# Tuning a minibinder against a Hypholoma sublateritium kinase-domain protein

The starting design is a 65-residue minibinder that lays its beta sheet across a helix of the target, a fungal-type protein kinase domain-containing protein from Hypholoma sublateritium. All structures are models, and every verdict on binding comes from a computed assessment of the interface rather than a measurement.

Target sequence (possibly a single domain): MVQLIGYRFNGPNLCRLAKGMVGQDCTVLLAALGLILEEFEERPDGFRIEAIPPPDNDPLAEDVNIIFVIWASSRREPIPFKKVRRLPRMQEAKDFLRDKGFPEIDQWRLIRTYLD

Starting binder: MKLGDLTIIAVDAKDFSESDVERIAAEAARELSAENGGAPFNSFYAVVPMKDGTSKWFIGVRREQ

The binder's I8, F44, A46, V48 and F58 cover a largely nonpolar target surface running from V28 to L35. Binder M1 lies against target L37, E38 and E41, while binder L3 nestles among target L33, I49, E50, A51 and I66. Binder K56 forms a salt bridge with target E38, and binder P49, M50 and K51 meet target Q24.

All changes are to the binder. Each variant is built on the current lead, the best design so far, and compared with it.

## L6->F/K51->G/F58->Y

This variant is predicted to perform far worse than the current lead, the starting design. Y58 keeps the phenylalanine's contacts and adds a hydrogen bond to target E38, but G51 gives up the hydrogen bonds to target G23 and Q24, and F6 finds no stable partner. Losing that loop attachment may outweigh the new bond.

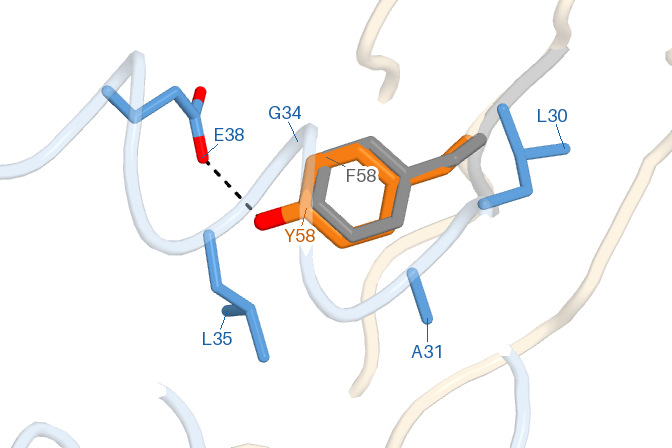
Binder F58->Y beside target L30, A31, G34, L35 and E38, with the old side chain gray, the new one orange and the target blue. Each close-up shows one of several predicted models, with close polar atoms joined by dashes; the text follows the consensus of the predictions, so the two can differ.

## M1->N/M50->A/G60->V

These changes are likely very detrimental to binding, and no reliable pose emerges. Plausibly, short, polar N1 cannot replace methionine along target L37, E38 and E41, and A50 cannot reach target Q24. V60 also adds bulk near target L30.

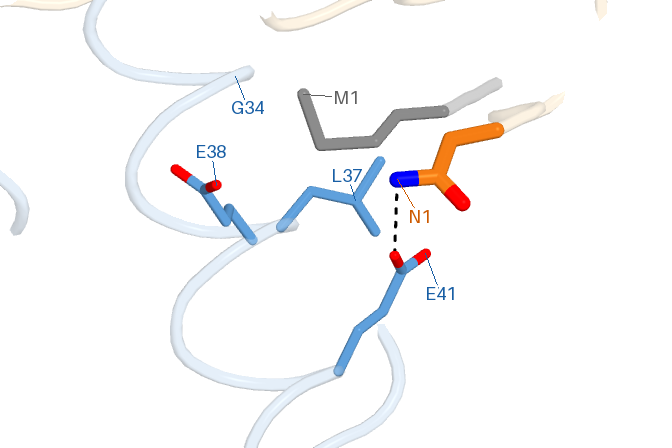
Binder M1->N near target G34, L37, E38 and E41.

## M1->I/V48->L/K51->N/F58->N

Predicted binding strength shrinks sharply, and the binder's placement is uncertain. N58 removes an aromatic ring from the target's G34 and L35, probably a costly loss. However, the binder residues facing target L37, A31 and Q24 change too, so the cause stays open.

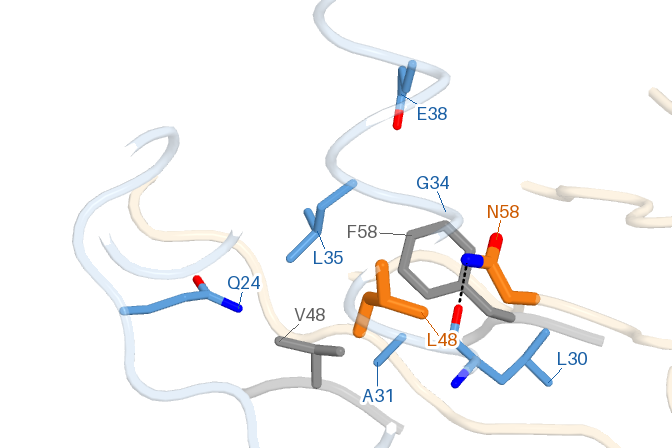
Binder F58->N and V48->L with target Q24, L30, A31, G34, L35 and E38.

## I8->V/K56->E/G60->L

The modelled complex binds much less tightly than the current lead and has no trustworthy geometry. E56 puts a negative charge where lysine paired with target E38, which should repel. V8 trims the side chain covering target L30, L33 and G34, while L60 may crowd target L30.

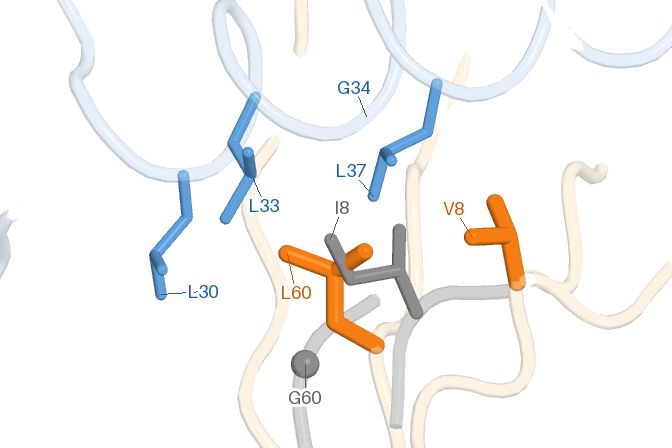
Binder I8->V and G60->L facing target L30, L33, G34 and L37.

## F44->Q/A46->T/M50->R/Q65->N

Here the changes raise predicted binding, and all are carried forward. T46 keeps alanine's contacts with target V28 and L30 and extends to A31, while Q44 still rests on target L30. R50 trades methionine's contact with target Q24 for glancing ones with Q24, E38 and E42, and N65 stays clear of the target.

Threonine's fit and the added positive charge near glutamates may both help, although binder F58 loses touch with target L30 and A31.

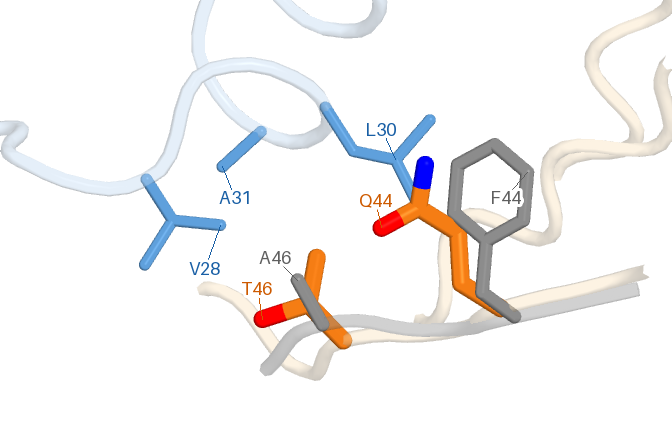
Binder A46->T and F44->Q over target V28, L30 and A31.

## D5->N/L32->F/R62->W

With these changes, the current lead is expected to be outperformed, so this variant replaces it. Positions 5 and 62 previously had no lasting contact. Now W62 lies against target P59 and L60, and N5 hydrogen-bonds to the backbone of target D56. Binder L6 and Q44 also reach that loop, while F32 stays outside the interface.

The gain probably comes from engaging this loop, where a broad ring suits proline and leucine, and removing a negative charge suits the nearby aspartates.

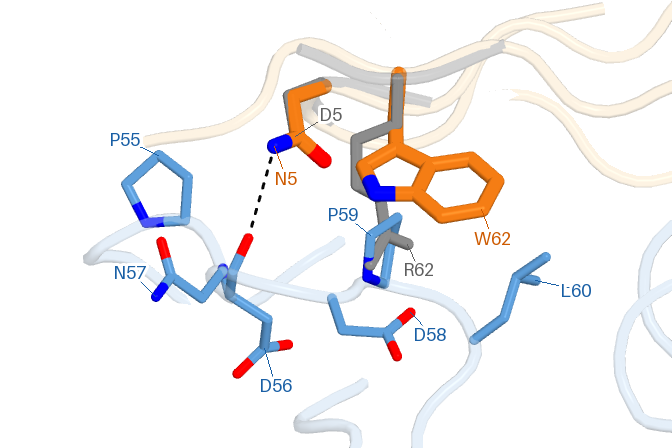
Binder R62->W and D5->N along the target loop from P55 to L60.

## L6->G/F58->Q/R63->Q

Against the target, this variant is predicted to do much worse than the current lead, with no dependable pose. G6 removes the side chain touching target P59, and Q58 puts a polar amide where a ring covered target L30, G34, L35 and E38. Both losses seem likelier causes than Q63, since the arginine only grazed target N57.

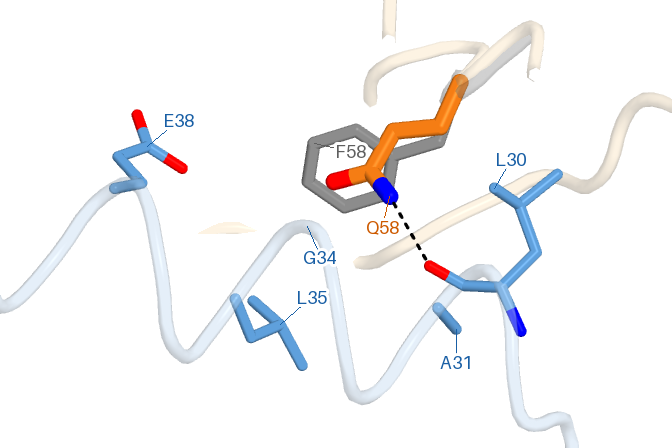
Binder F58->Q opposite target L30, A31, G34, L35 and E38.

## M1->Q/Q44->W/R50->K/K51->E

This set is likely to harm binding severely. Q1 only skims target L37 and E41, and W44, despite its size, loses target L60 and merely brushes L30. In the current lead R50 forms a salt bridge with target E38, which K50 fails to keep. E51, like the lysine before it, makes little contact. The interface appears to loosen in several places at once.

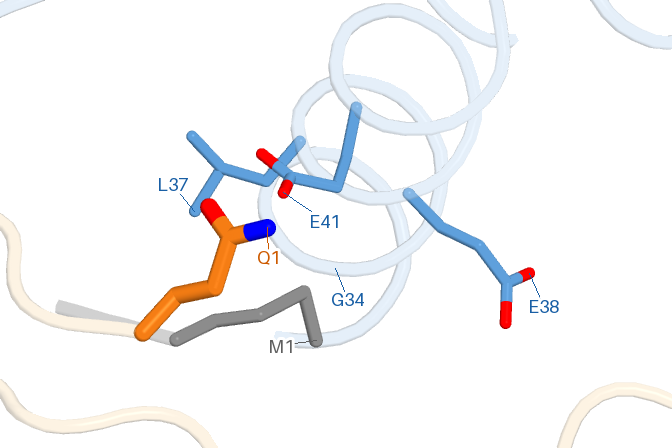
Binder M1->Q beside target G34, L37, E38 and E41.

## G4->A/F58->N/N65->E

Computed binding strength drops steeply, and the model cannot place the binder with confidence. Again the ring at position 58 gives way to a small polar group. E65 replaces a contact with target N57 by a charge near target D56 and D58, and A4 may strain a binder loop close to target A51.

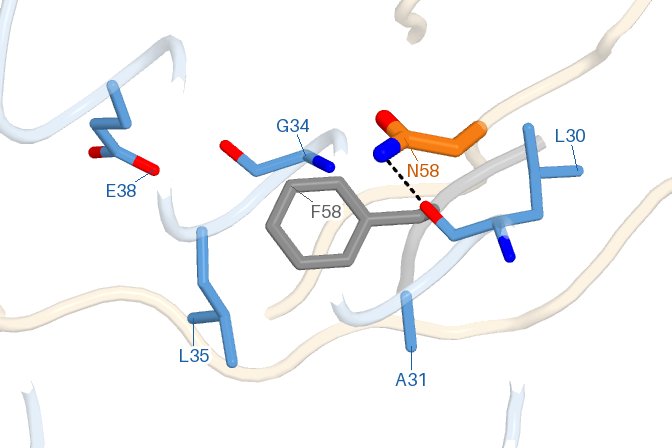
Binder F58->N with target L30, A31, G34, L35 and E38.

## A29->L/T46->D/W62->R/N65->Q

This complex is predicted to be far less tight than the current lead's. D46 hardly engages target V28, L30 and A31, a nonpolar patch ill suited to a carboxylate. R62 gains a salt bridge with target D58 but loses P59, and Q65 shifts from target N57 to hydrogen-bond with the backbone of D56. L29 makes no contact. The new polar bonds apparently cannot repay the lost packing.

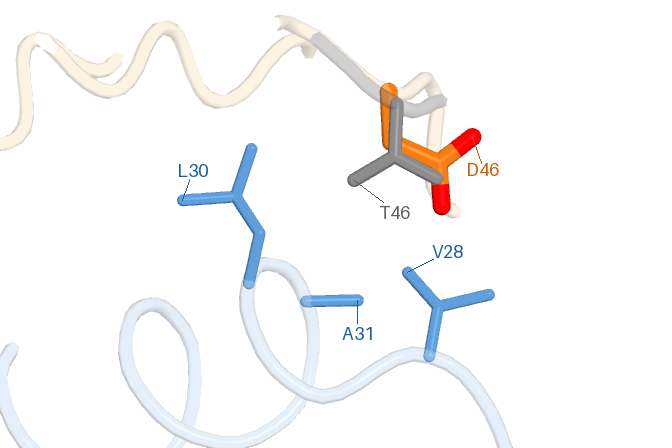
Binder T46->D over target V28, L30 and A31.

## D12->K/F16->H/V48->A

Here predicted binding rises, and this variant becomes the current lead. A48 keeps valine's contact with target L35 but lets go of A31, and binder P49 settles against target Q24. Binder N5 loses its bond to target D56, and positions 12 and 16 remain off the interface. A smaller residue at 48 may let the sheet sit better, but the contacts do not clearly explain the gain.

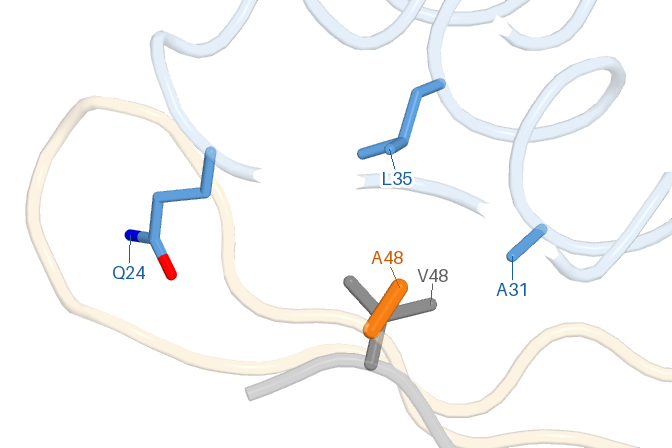
Binder V48->A near target Q24, A31 and L35.

## L3->R/G4->K/Q44->E/Y45->K

If these changes go ahead, the current lead is expected to remain by far the better binder. R3 abandons leucine's seat against target L33 and I66 and only grazes I49 and E50. The pose shifts, with K4 hydrogen-bonding to the backbone of target D116 and E44 losing target L60. K45, like the tyrosine, only brushes target L30. A charge at the largely hydrophobic site around position 3 is a plausible culprit.

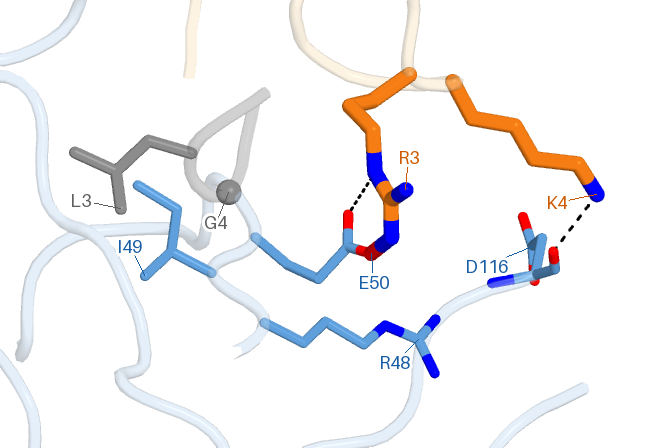
Binder L3->R and G4->K near target R48, I49, E50 and D116, with the old binder laid onto the new pose.

## V21->A/R50->M/E64->R

This variant is predicted to perform about on par with the current lead, which stays. M50 rests against target E38 in place of arginine's salt bridge, and positions 21 and 64 have no stable contact before or after. That bridge therefore looks dispensable, provided the other changes are not compensating.

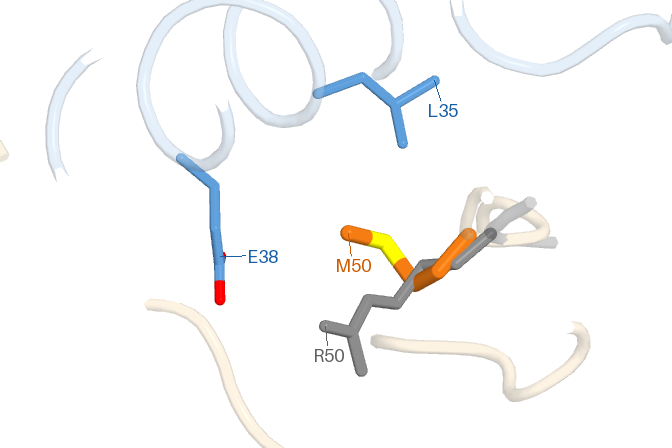
Binder R50->M next to target L35 and E38.

## L3->H/F58->Y/R63->Q

These changes are likely to set binding back a long way. H3 hydrogen-bonds to the backbone of target I49 and A51 and touches L37, but loses leucine's packing against L33 and I66. Y58 again bonds to target E38, while Q63 loses a faint contact with target N57. Binder N5 and L6 also release target P55 and P59. Extra hydrogen bonds seem a poor trade for nonpolar fit.

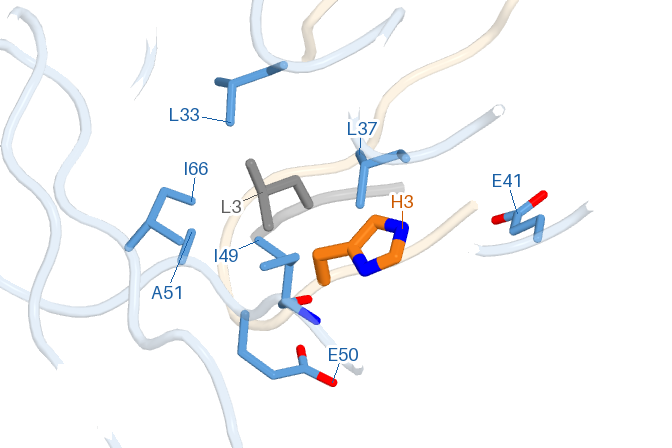
Binder L3->H among target L33, L37, E41, I49, E50, A51 and I66.

## Q44->H/T46->Y/W62->F

Modelled binding strength falls a great deal. Y46 holds target V28 but loses L30 and A31, H44 loses target L60 and only skims L30, and F62 fails to hold target P59 and L60 as tryptophan did. Tyrosine may be too bulky here, propping the sheet away, since binder N5, L6 and A48 lose contacts too.

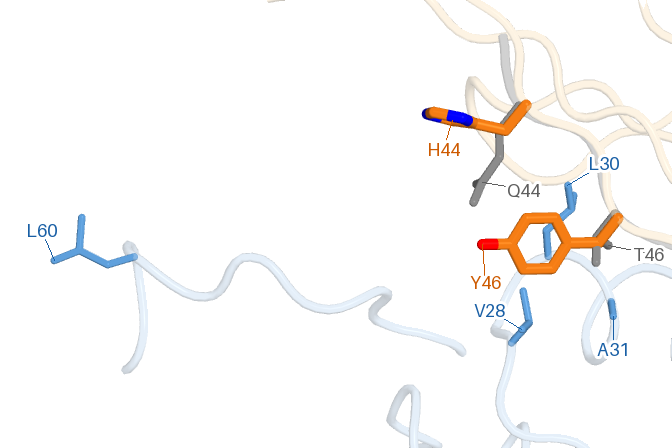
Binder T46->Y and Q44->H with target V28, L30, A31 and L60.

## Q44->E/A48->V/P49->K

The complex is predicted to bind less tightly than the current lead. E44 keeps glutamine's contacts with target L30 and L60, V48 regains target A31, and K49 swaps proline's packing on target Q24 for a backbone hydrogen bond. Binder N5 loses target P55. With so much preserved, the contacts give no clear cause, though a new charge beside leucines could be costly.

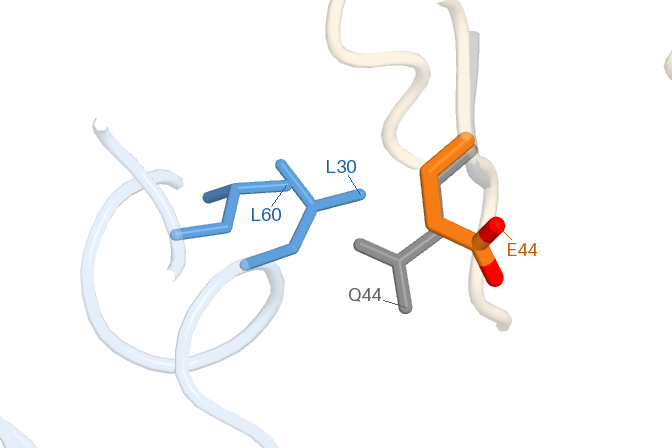
Binder Q44->E against target L30 and L60.

## What this target wants from a binder

The best design is the D12->K/F16->H/V48->A variant, which also carries F44->Q/A46->T/M50->R/Q65->N and D5->N/L32->F/R62->W. It is predicted to bind far better than the start, with a confidently modelled interface.

Final binder: MKLGNLTIIAVKAKDHSESDVERIAAEAAREFSAENGGAPFNSQYTVAPRKDGTSKWFIGVWREN

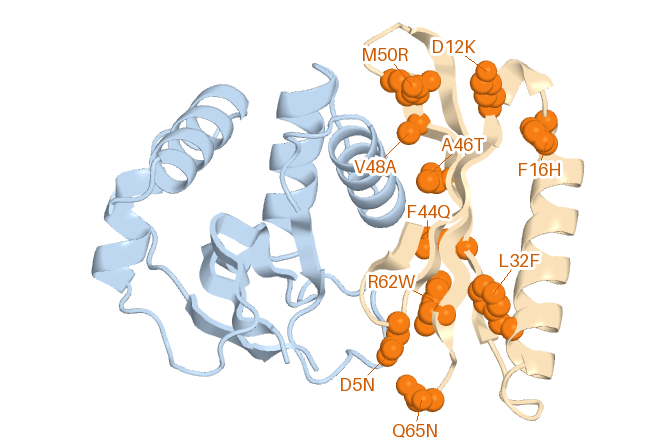
The final complex, with the target pale blue, the binder pale orange and side chains that differ from the start as orange spheres.

No change was tested alone, so these preferences are inferences. The predictions favor a hydrophobic core of binder M1 along target L37, L3 against target L33, I49 and I66, I8 over target L30 to G34, and F58 on target G34 and L35. Every variant replacing one of these fares far worse, even when tyrosine at 58 adds a hydrogen bond.

Over the target's V28 to L35 surface, the models favor compact, uncharged residues, namely binder T46 and A48, with neutral Q44 between target L30 and L60. At the target's P55 to L60 loop they favor the large ring of binder W62, supported by N5, L6 and N65. Binder K56 supplies a positive charge for target E38, while position 50 appears to accept arginine or methionine. Binder P49 and K51 cover the edge at target Q24 and V22.

The predictions argue against polar residues in the core, acids at binder positions 44, 46 and 56, bulky rings at 44 and 46, and giving up nonpolar packing to gain a hydrogen bond or salt bridge.